# Nanobody replacements at the interface with a PEPxxWA-CTERM protein

The target was the PEPxxWA-CTERM sorting domain-containing protein from Kordiimonadales.

Target sequence: MKKLFGAILLAAGLTFPSQAAVNIVVDGSTEYYDFDGEQTGNDIPKNWFESKLLAAGYDNLVQGATLETTSAGTFHFYLLGAESAYRNSFSVNGGLLFQENLGQSNVAWQGWTNTWLGSFGVGAATALNGSIFQFDSVQGVKNIGLGAQEFGIYHVGGVNDLNGHTNLIFAFDDNGADVDDNHDDLVILAKFIAAVPEPATWLMMIMGFGLVGIAARRRERTSVSVA

Starting nanobody, numbered sequentially along the chain: QVQLQESGGGLVQTGGSLRLSCKASGRTSNLRLIAWSRQAPGKQREFVASILSSDDKTYYSGSVKGRFTVSRDNAKETVYLQMNDLKPEDSAVYYCAAFEPQNEDFPLDFKEYWGRGTQVTVSS

Structure prediction before any mutation:
Amino acid sequence: MKKLFGAILLAAGLTFPSQAAVNIVVDGSTEYYDFDGEQTGNDIPKNWFESKLLAAGYDNLVQGATLETTSAGTFHFYLLGAESAYRNSFSVNGGLLFQENLGQSNVAWQGWTNTWLGSFGVGAATALNGSIFQFDSVQGVKNIGLGAQEFGIYHVGGVNDLNGHTNLIFAFDDNGADVDDNHDDLVILAKFIAAVPEPATWLMMIMGFGLVGIAARRRERTSVSVA
Amino acid sequence: QVQLQESGGGLVQTGGSLRLSCKASGRTSNLRLIAWSRQAPGKQREFVASILSSDDKTYYSGSVKGRFTVSRDNAKETVYLQMNDLKPEDSAVYYCAAFEPQNEDFPLDFKEYWGRGTQVTVSS
Repeated sequence: MKKLFGAILLAAGLTFPSQAAVNIVVDGSTEYYDFDGEQTGNDIPKNWFESKLLAAGYDNLVQGATLETTSAGTFHFYLLGAESAYRNSFSVNGGLLFQENLGQSNVAWQGWTNTWLGSFGVGAATALNGSIFQFDSVQGVKNIGLGAQEFGIYHVGGVNDLNGHTNLIFAFDDNGADVDDNHDDLVILAKFIAAVPEPATWLMMIMGFGLVGIAARRRERTSVSVA
Repeated sequence: QVQLQESGGGLVQTGGSLRLSCKASGRTSNLRLIAWSRQAPGKQREFVASILSSDDKTYYSGSVKGRFTVSRDNAKETVYLQMNDLKPEDSAVYYCAAFEPQNEDFPLDFKEYWGRGTQVTVSS
């Protein structure tokens, strides 16, 4: 009895798949920058954004890459900041999530925030290409989606750590891509939260375990009563 | 809490050297990064150099790389900025900043601690 219950419980799937993540998908047009090795002159932002990136371990910028998810889940987007004289915006699946106001375009970093902008759900592992996430500028470059050089992605780890991310920083260059420019004109945190098993699945497991316990107690009680 | 105190600023000639110190006190064990920044009159504050608490890895802005060196003395809880080959454009108030993780659910959510700054003036 004891061995059988222990084996069934372990075999019945207290194991879950590895947590789902976002993978950075690269090709021959992808450009990489490492703060430590790629800084020259004005290549690094002269503001607070860079200090926070370094403190969090986001010391790699990737341009011209796309994304894929390894499971169902939800992206949550947060405004981190902006540094631009242009009126820039960020959209998800054709829906505007954020737009800078004209006259609040700034030549200085506007301060660090974690303002929630909205979310976007994916129903399965999927490739995220083109226009799903877009930056746009009234005065600058237009309709900049994943895969464009003006759509920068900061990530943690080394330059080869392209897989397994749950947080990525999307960063826009509104005046045309330059391989030695740090993207900081509009900056968005994208947080991916994987889907979890439905609550009904957990309830069925709990009820099943409870029913086995009840049956075990009835067998023990019946044996004692007969004797 | 954390308190930061800069020292070592002053007047120096072009081509000269200065060493700034940032002494940290209080509950410093959770600090992730200690950074130097500077601000000249009428300009925005800019990143200068930083050092990670975990492995002493250092980072420098392009304008100071090769001239400035950041280092740390854990026994004194002090971070130094050695500034060599100083130029008039290095004249600014230099600030020490420290960054402490505040919320593990938001990796860029730091509590920031700032010193009062120390003036560096480089004369022609």

All structures and outcomes were computed predictions, and nothing was measured in a laboratory.

## CDR1 and CDR3 at the target's helix and strands

Step 1 introduced Leu33→Val + Asp109→Tyr, and the baseline, at this point the starting design, was predicted to be by far the better binder. In CDR1, Leu33 had rested on the target's helical Ser51, Leu54 and Ala55, while Asp109 in CDR3 had only grazed target Asn114. The variant could not be placed reliably. Valine may have been too short to reach the helix, but its effect could not be separated from that of the tyrosine.

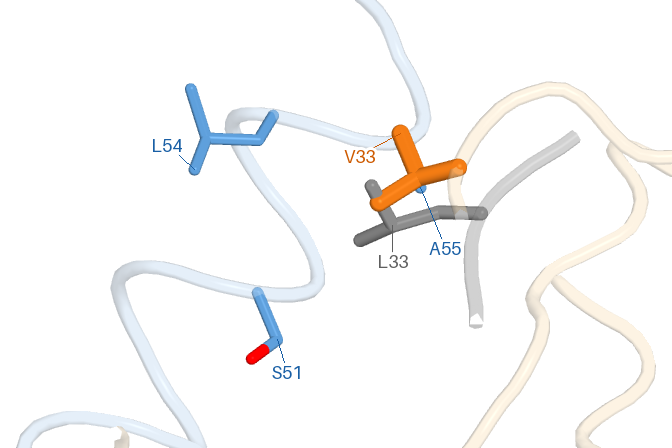
Leu33→Val is shown with the old side chain in gray, the new one in orange, and target Ser51, Leu54 and Ala55 in blue. Only one of the repeated predictions is pictured each time, with dashes for its possible hydrogen bonds; the description keeps to bonds found in a majority of the models.

In step 2 the binder was altered by Phe106→Tyr + Leu108→Tyr, and its predicted grip loosened greatly. Within CDR3, Phe106 had lain against target Tyr78, and Leu108 among target Lys52, Leu53, Leu80 and Ile169. No dependable pose emerged. That largely aliphatic pocket plausibly had little tolerance for a bulky ring carrying a polar hydroxyl.

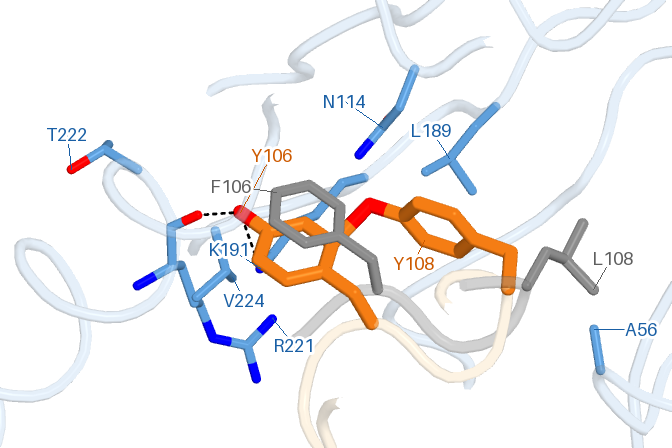
Phe106→Tyr + Leu108→Tyr is shown with target residues including Ala56, Asn114, Leu189 and Lys191.

With Pro107→Leu + Leu108→Ile in step 3, recognition of the target was expected to deteriorate. Ile108 kept the leucine's partners, while position 107 stayed on target Tyr58 and exchanged target Asn167 for Ala56. Salt bridges appeared elsewhere, but hydrogen bonds from binder Tyr59 to target Asp59 and from the binder's Asp105 backbone to target Lys191 disappeared. Proline's rigidity may have helped to shape CDR3.

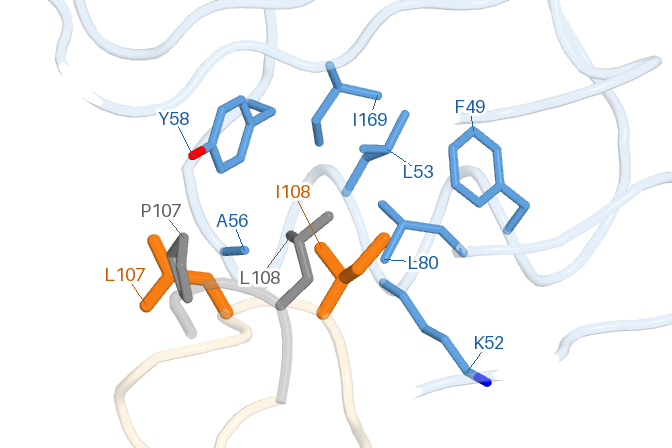
Pro107→Leu + Leu108→Ile is shown with target residues including Leu53, Ala56, Tyr58 and Ile169.

Versus the baseline, Phe106→Ile + Leu108→Trp in step 4 was predicted to bind far worse. The replacements removed the ring lying on target Tyr78 and put the largest side chain where leucine had occupied the pocket. Crowding was a possible cause, although there was no trustworthy pose in which to check it.

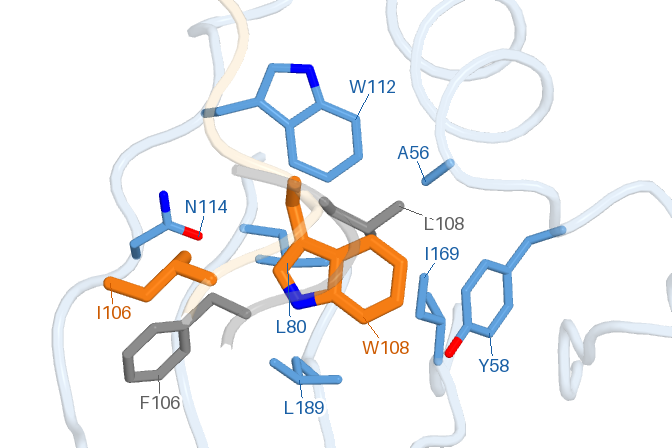
Phe106→Ile + Leu108→Trp is shown with target residues including Leu80, Trp112, Ile169 and Leu189.

Step 5, Leu33→Val + Phe99→His, left the baseline as much the better predicted binder. Phe99 in CDR3 had covered target Trp48, Ser51, Lys52 and Ala55, a surface that the smaller, more polar histidine might suit less well. The variant's placement was uncertain, and Val33, shared with step 1, could also have been responsible.

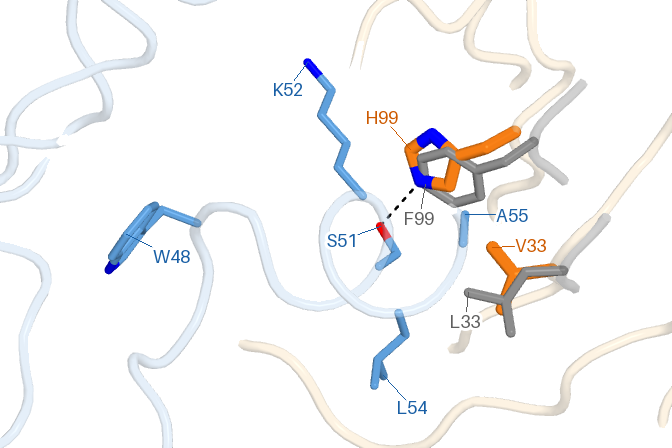
Leu33→Val + Phe99→His is shown with target Trp48, Ser51, Lys52, Leu54 and Ala55.

## CDR2 and the hydrophobic stretch of CDR3

Step 6 altered the binder by Ser54→Arg + Lys111→Arg, tightening its modelled grip. Ser54 in CDR2 had lacked a steady partner, whereas Arg54 formed a salt bridge with target Asp59 and a hydrogen bond to the backbone of target Leu54. Binder Lys57 and Tyr59 gave up their bonds to that aspartate, and Lys57 settled against target Asp36. Position 111 in CDR3 made no lasting contact in either form, so the long, positively charged Arg54 was the likelier contributor, though it was not tested alone. Both replacements entered the baseline.

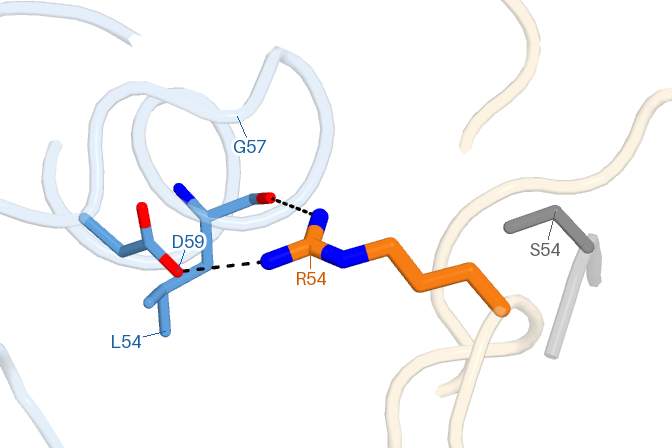
Ser54→Arg is shown with target Leu54, Gly57 and Asp59.

When Leu52→Phe + Phe106→Gln was made in step 7, predicted recognition deteriorated sharply. Phe52 in CDR2 kept target Leu54 and added Ala55, while Gln106 retained target Tyr78 and Asn114 but lost Leu189, which Phe106 reached in the new baseline. The binder shifted, and Arg54 lost its bonds. Polar glutamine may have been a poor match for target Leu189, or the larger Phe52 may have displaced CDR2.

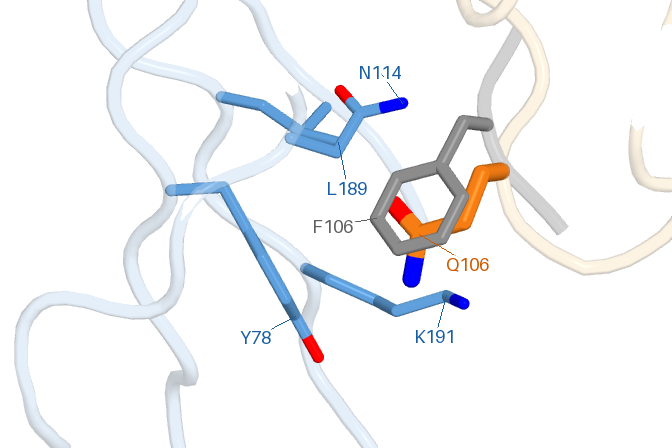
Phe106→Gln is shown with target Tyr78, Asn114, Leu189 and Lys191.

Compared with the baseline, Pro107→Trp + Leu108→Phe in step 8 was computed to bind worse. Pro107 had nestled against target Tyr58 and Leu189, but Trp107 met only Ala56. Phe108 stayed in the pocket, trading target Phe49 for Trp112. The pocket could thus accommodate a ring, and losing the proline's fit may have outweighed new framework contacts with target Gly37 and Gln39.

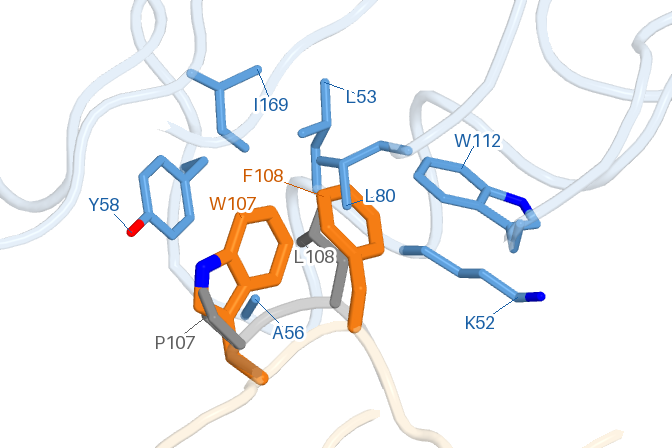
Pro107→Trp + Leu108→Phe is shown with target residues including Ala56, Tyr58, Leu80 and Trp112.

With Arg54→Lys + Thr58→Ser in step 9, the baseline was roughly matched in predicted binding, and it was retained. Lys54 preserved the salt bridge with target Asp59 without the hydrogen bond to target Leu54. Also in CDR2, Ser58 lost the threonine's faint contact with target Gly37. A long, positive side chain therefore seemed sufficient at position 54.

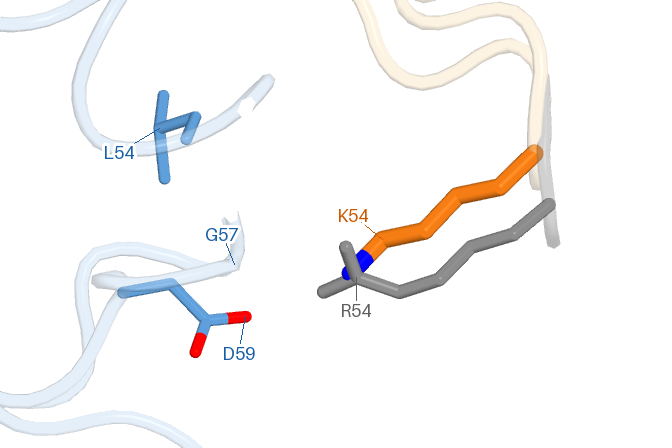
Arg54→Lys is shown with target Leu54, Gly57 and Asp59.

The binder received Arg32→Met + Leu52→Phe in step 10, and its computed grip became much looser. Arg32 in CDR1 had leaned on target Ala55, and Leu52 on target Leu54. No reliable arrangement was found for the variant. Together with step 7, this cast suspicion on Phe52, although neither step isolated it.

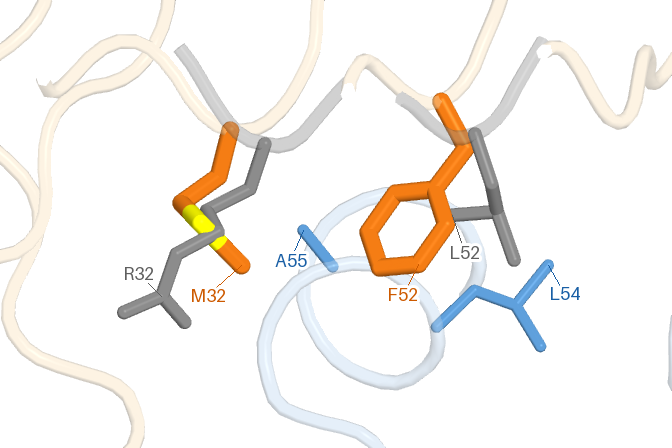
Arg32→Met + Leu52→Phe is shown with target Leu54 and Ala55.

## CDR1 and the first half of CDR3

After Ile34→Thr + Gln102→Val in step 11, recognition was predicted to improve. Neither position 34 in CDR1 nor position 102 in CDR3 touched the target steadily before or after, so their contacts did not explain the gain. In the framework, Phe47 gained packing against target Gln39, and Tyr60 formed a backbone-to-backbone hydrogen bond with it. Binder Ser37 and Lys57 left target Trp48 and Asp36, respectively. An indirect change in how the binder sat was possible. Both replacements were carried into the baseline.

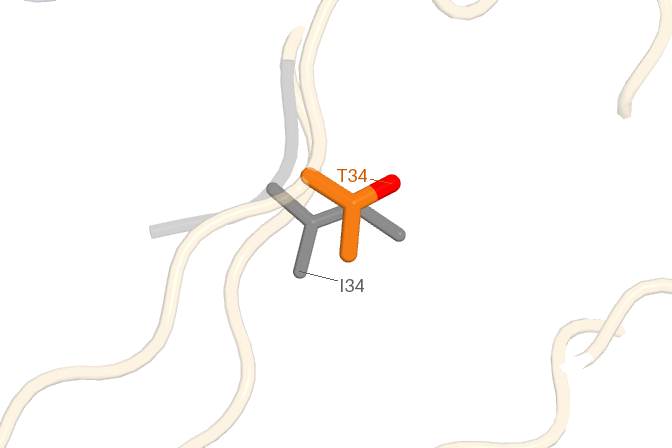
Ile34→Thr is shown with no target residue close enough to be drawn.

Against this baseline, Phe99→Asp + Asp105→Pro in step 12 was expected to bind far worse. Asp99 stayed on target Trp48 and turned the packing on target Lys52 into a salt bridge. Pro105 lost the backbone hydrogen bond to target Lys191. The binder moved, giving up contacts with target Gln39. The new charge pair apparently could not offset the loss of the ring, the constraint of proline, or both.

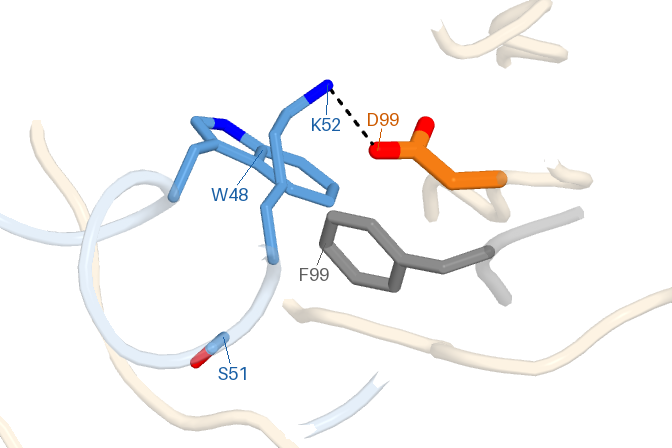
Phe99→Asp is shown with target Trp48, Ser51 and Lys52.

## The three CDRs across the target's loops, helix and strands

Step 13 made Arg54→Lys + Tyr59→Pro, and the baseline remained the better predicted binder. Tyr59 in CDR2 had spanned target Phe35, Gly37, Gln39 and Leu54, of which proline kept only Gly37 and Leu54. Arg54 merely brushed the target in this baseline, and Lys54 had no steady partner. The pose changed, breaking the bond from binder Tyr60 to target Gln39 and bringing binder Asp55 near the like-charged target Asp59. Since Lys54 had been tolerated in step 9, proline was the more probable cause.

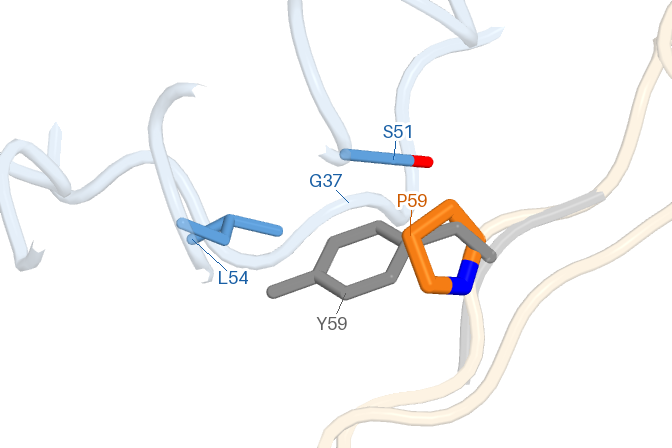
Tyr59→Pro is shown with target Gly37, Ser51 and Leu54, with the old binder laid onto the new pose.

In step 14 the binder was changed by Arg32→Val + Ala35→Pro, which greatly loosened its predicted grip. Val32 sat more closely on target Ala55 than arginine had, and position 35 stayed against target Trp48. However, binder Phe47 and Tyr60 lost their hold on target Gln39, even as Lys57 gained a salt bridge with target Asp34. Proline, which lacks a backbone amide hydrogen, may have distorted the base of CDR1.

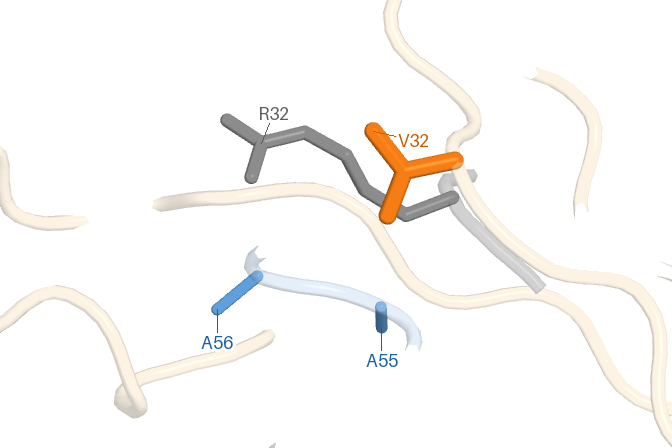
Arg32→Val is shown with target Ala55 and Ala56.

With Tyr59→His + Asp109→Ser in step 15, modelled recognition deteriorated severely. Ser109 turned a glancing contact with target Asn114 into a hydrogen bond. His59 kept target Leu54 and met Asp36, but left Phe35, Gly37 and Gln39, and binder Phe47 and Tyr60 also released target Gln39. As in step 13, a smaller residue seemed unable to bridge the target's loop and helix as tyrosine had.

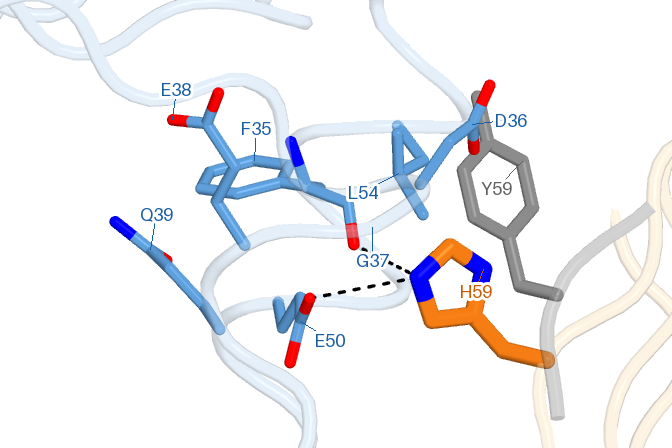
Tyr59→His is shown with target residues including Phe35, Asp36, Gly37, Gln39 and Leu54.

Relative to the baseline, Arg32→Lys + Pro107→Ile in step 16 was predicted to bind far worse. Lys32, like arginine, only skimmed target Ala55. Ile107 exchanged the proline's packing on target Tyr58 and Leu189 for marginal contact with Ala56 and Leu189, and the binder shifted, losing contacts with target Gln39. Given the conservative change at position 32, removal of the proline was the more plausible explanation.

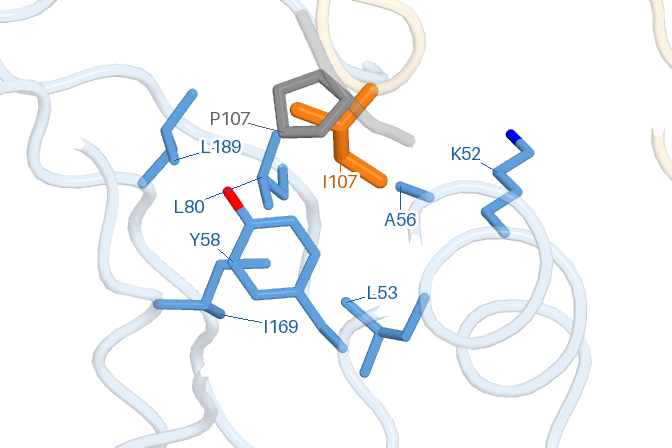
Pro107→Ile is shown with target residues including Ala56, Tyr58 and Leu189.

When Asp105→His + Phe106→Tyr went ahead in step 17, the baseline was computed to be much the better binder. His105 kept the backbone hydrogen bond to target Lys191. Tyr106 held target Tyr78 and Asn114 but lost Leu189, as glutamine had, suggesting that added polarity was unwelcome there. Binder Leu108 also lost target Trp112, and binder Tyr59 and Tyr60 lost target Gln39.

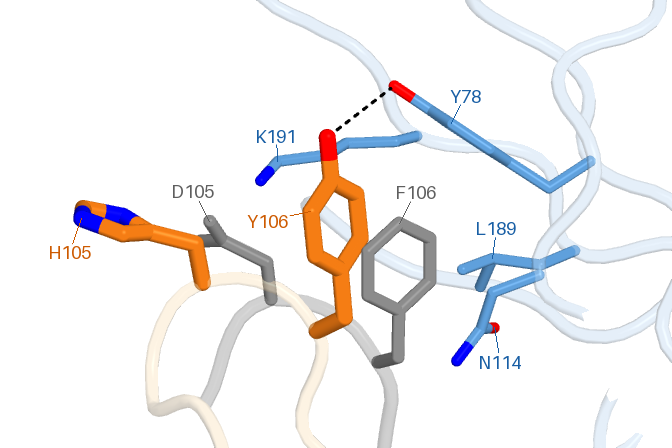
Asp105→His + Phe106→Tyr is shown with target Tyr78, Asn114, Leu189 and Lys191.

## The interface as a whole

The best design carried Ile34→Thr + Ser54→Arg + Gln102→Val + Lys111→Arg. It was predicted to bind far better than the starting nanobody, through a confidently modelled interface.

Final sequence: QVQLQESGGGLVQTGGSLRLSCKASGRTSNLRLTAWSRQAPGKQREFVASILSRDDKTYYSGSVKGRFTVSRDNAKETVYLQMNDLKPEDSAVYYCAAFEPVNEDFPLDFREYWGRGTQVTVSS

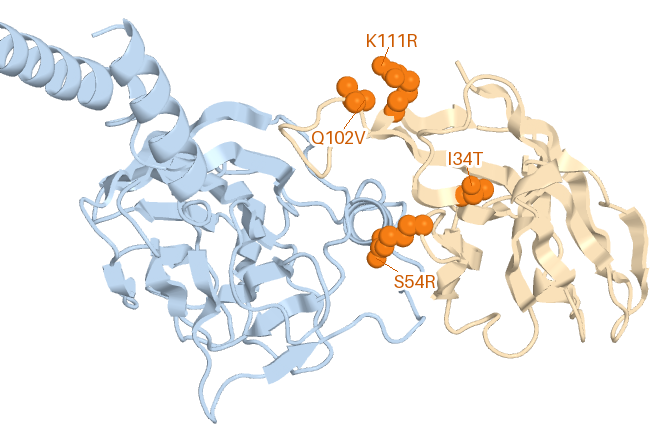
The final complex is shown with the target in pale blue, the binder in pale orange, and side chains differing from the start as orange spheres.

The predictions favored a binder with an intact hydrophobic stretch in CDR3. This meant a nonpolar ring at 106 against target Tyr78, Asn114 and Leu189, proline at 107 against target Tyr58 and Leu189, and leucine at 108 among target Phe49, Lys52, Leu53, Leu80, Trp112 and Ile169. Binder Leu33, Leu52, Phe99 and Phe110 covered the target helix, and Ala35, Ala97, Phe99 and Trp114 surrounded target Trp48. Binder Glu112 and Lys65, neither of them varied, formed salt bridges with target Lys52 and Glu38, respectively.

They also favored a hold on the target loop from Phe35 to Gln39, supplied by binder Tyr59, Phe47 and the backbone of Tyr60. Every variant after step 11 lost the Tyr60 bond to target Gln39 and fared worse. Arginine and lysine served comparably at binder position 54, although the salt bridge was not a steady feature of the final interface.

Both gains came from positions that had lacked steady target contact. Because replacements always came in pairs, individual preferences remained inferences. On that evidence, the predictions favored varying the periphery while avoiding smaller or more polar residues at binder positions 33, 59, 99 and 106, extra bulk at 52 and 108, new prolines at contact positions, and the loss of Pro107.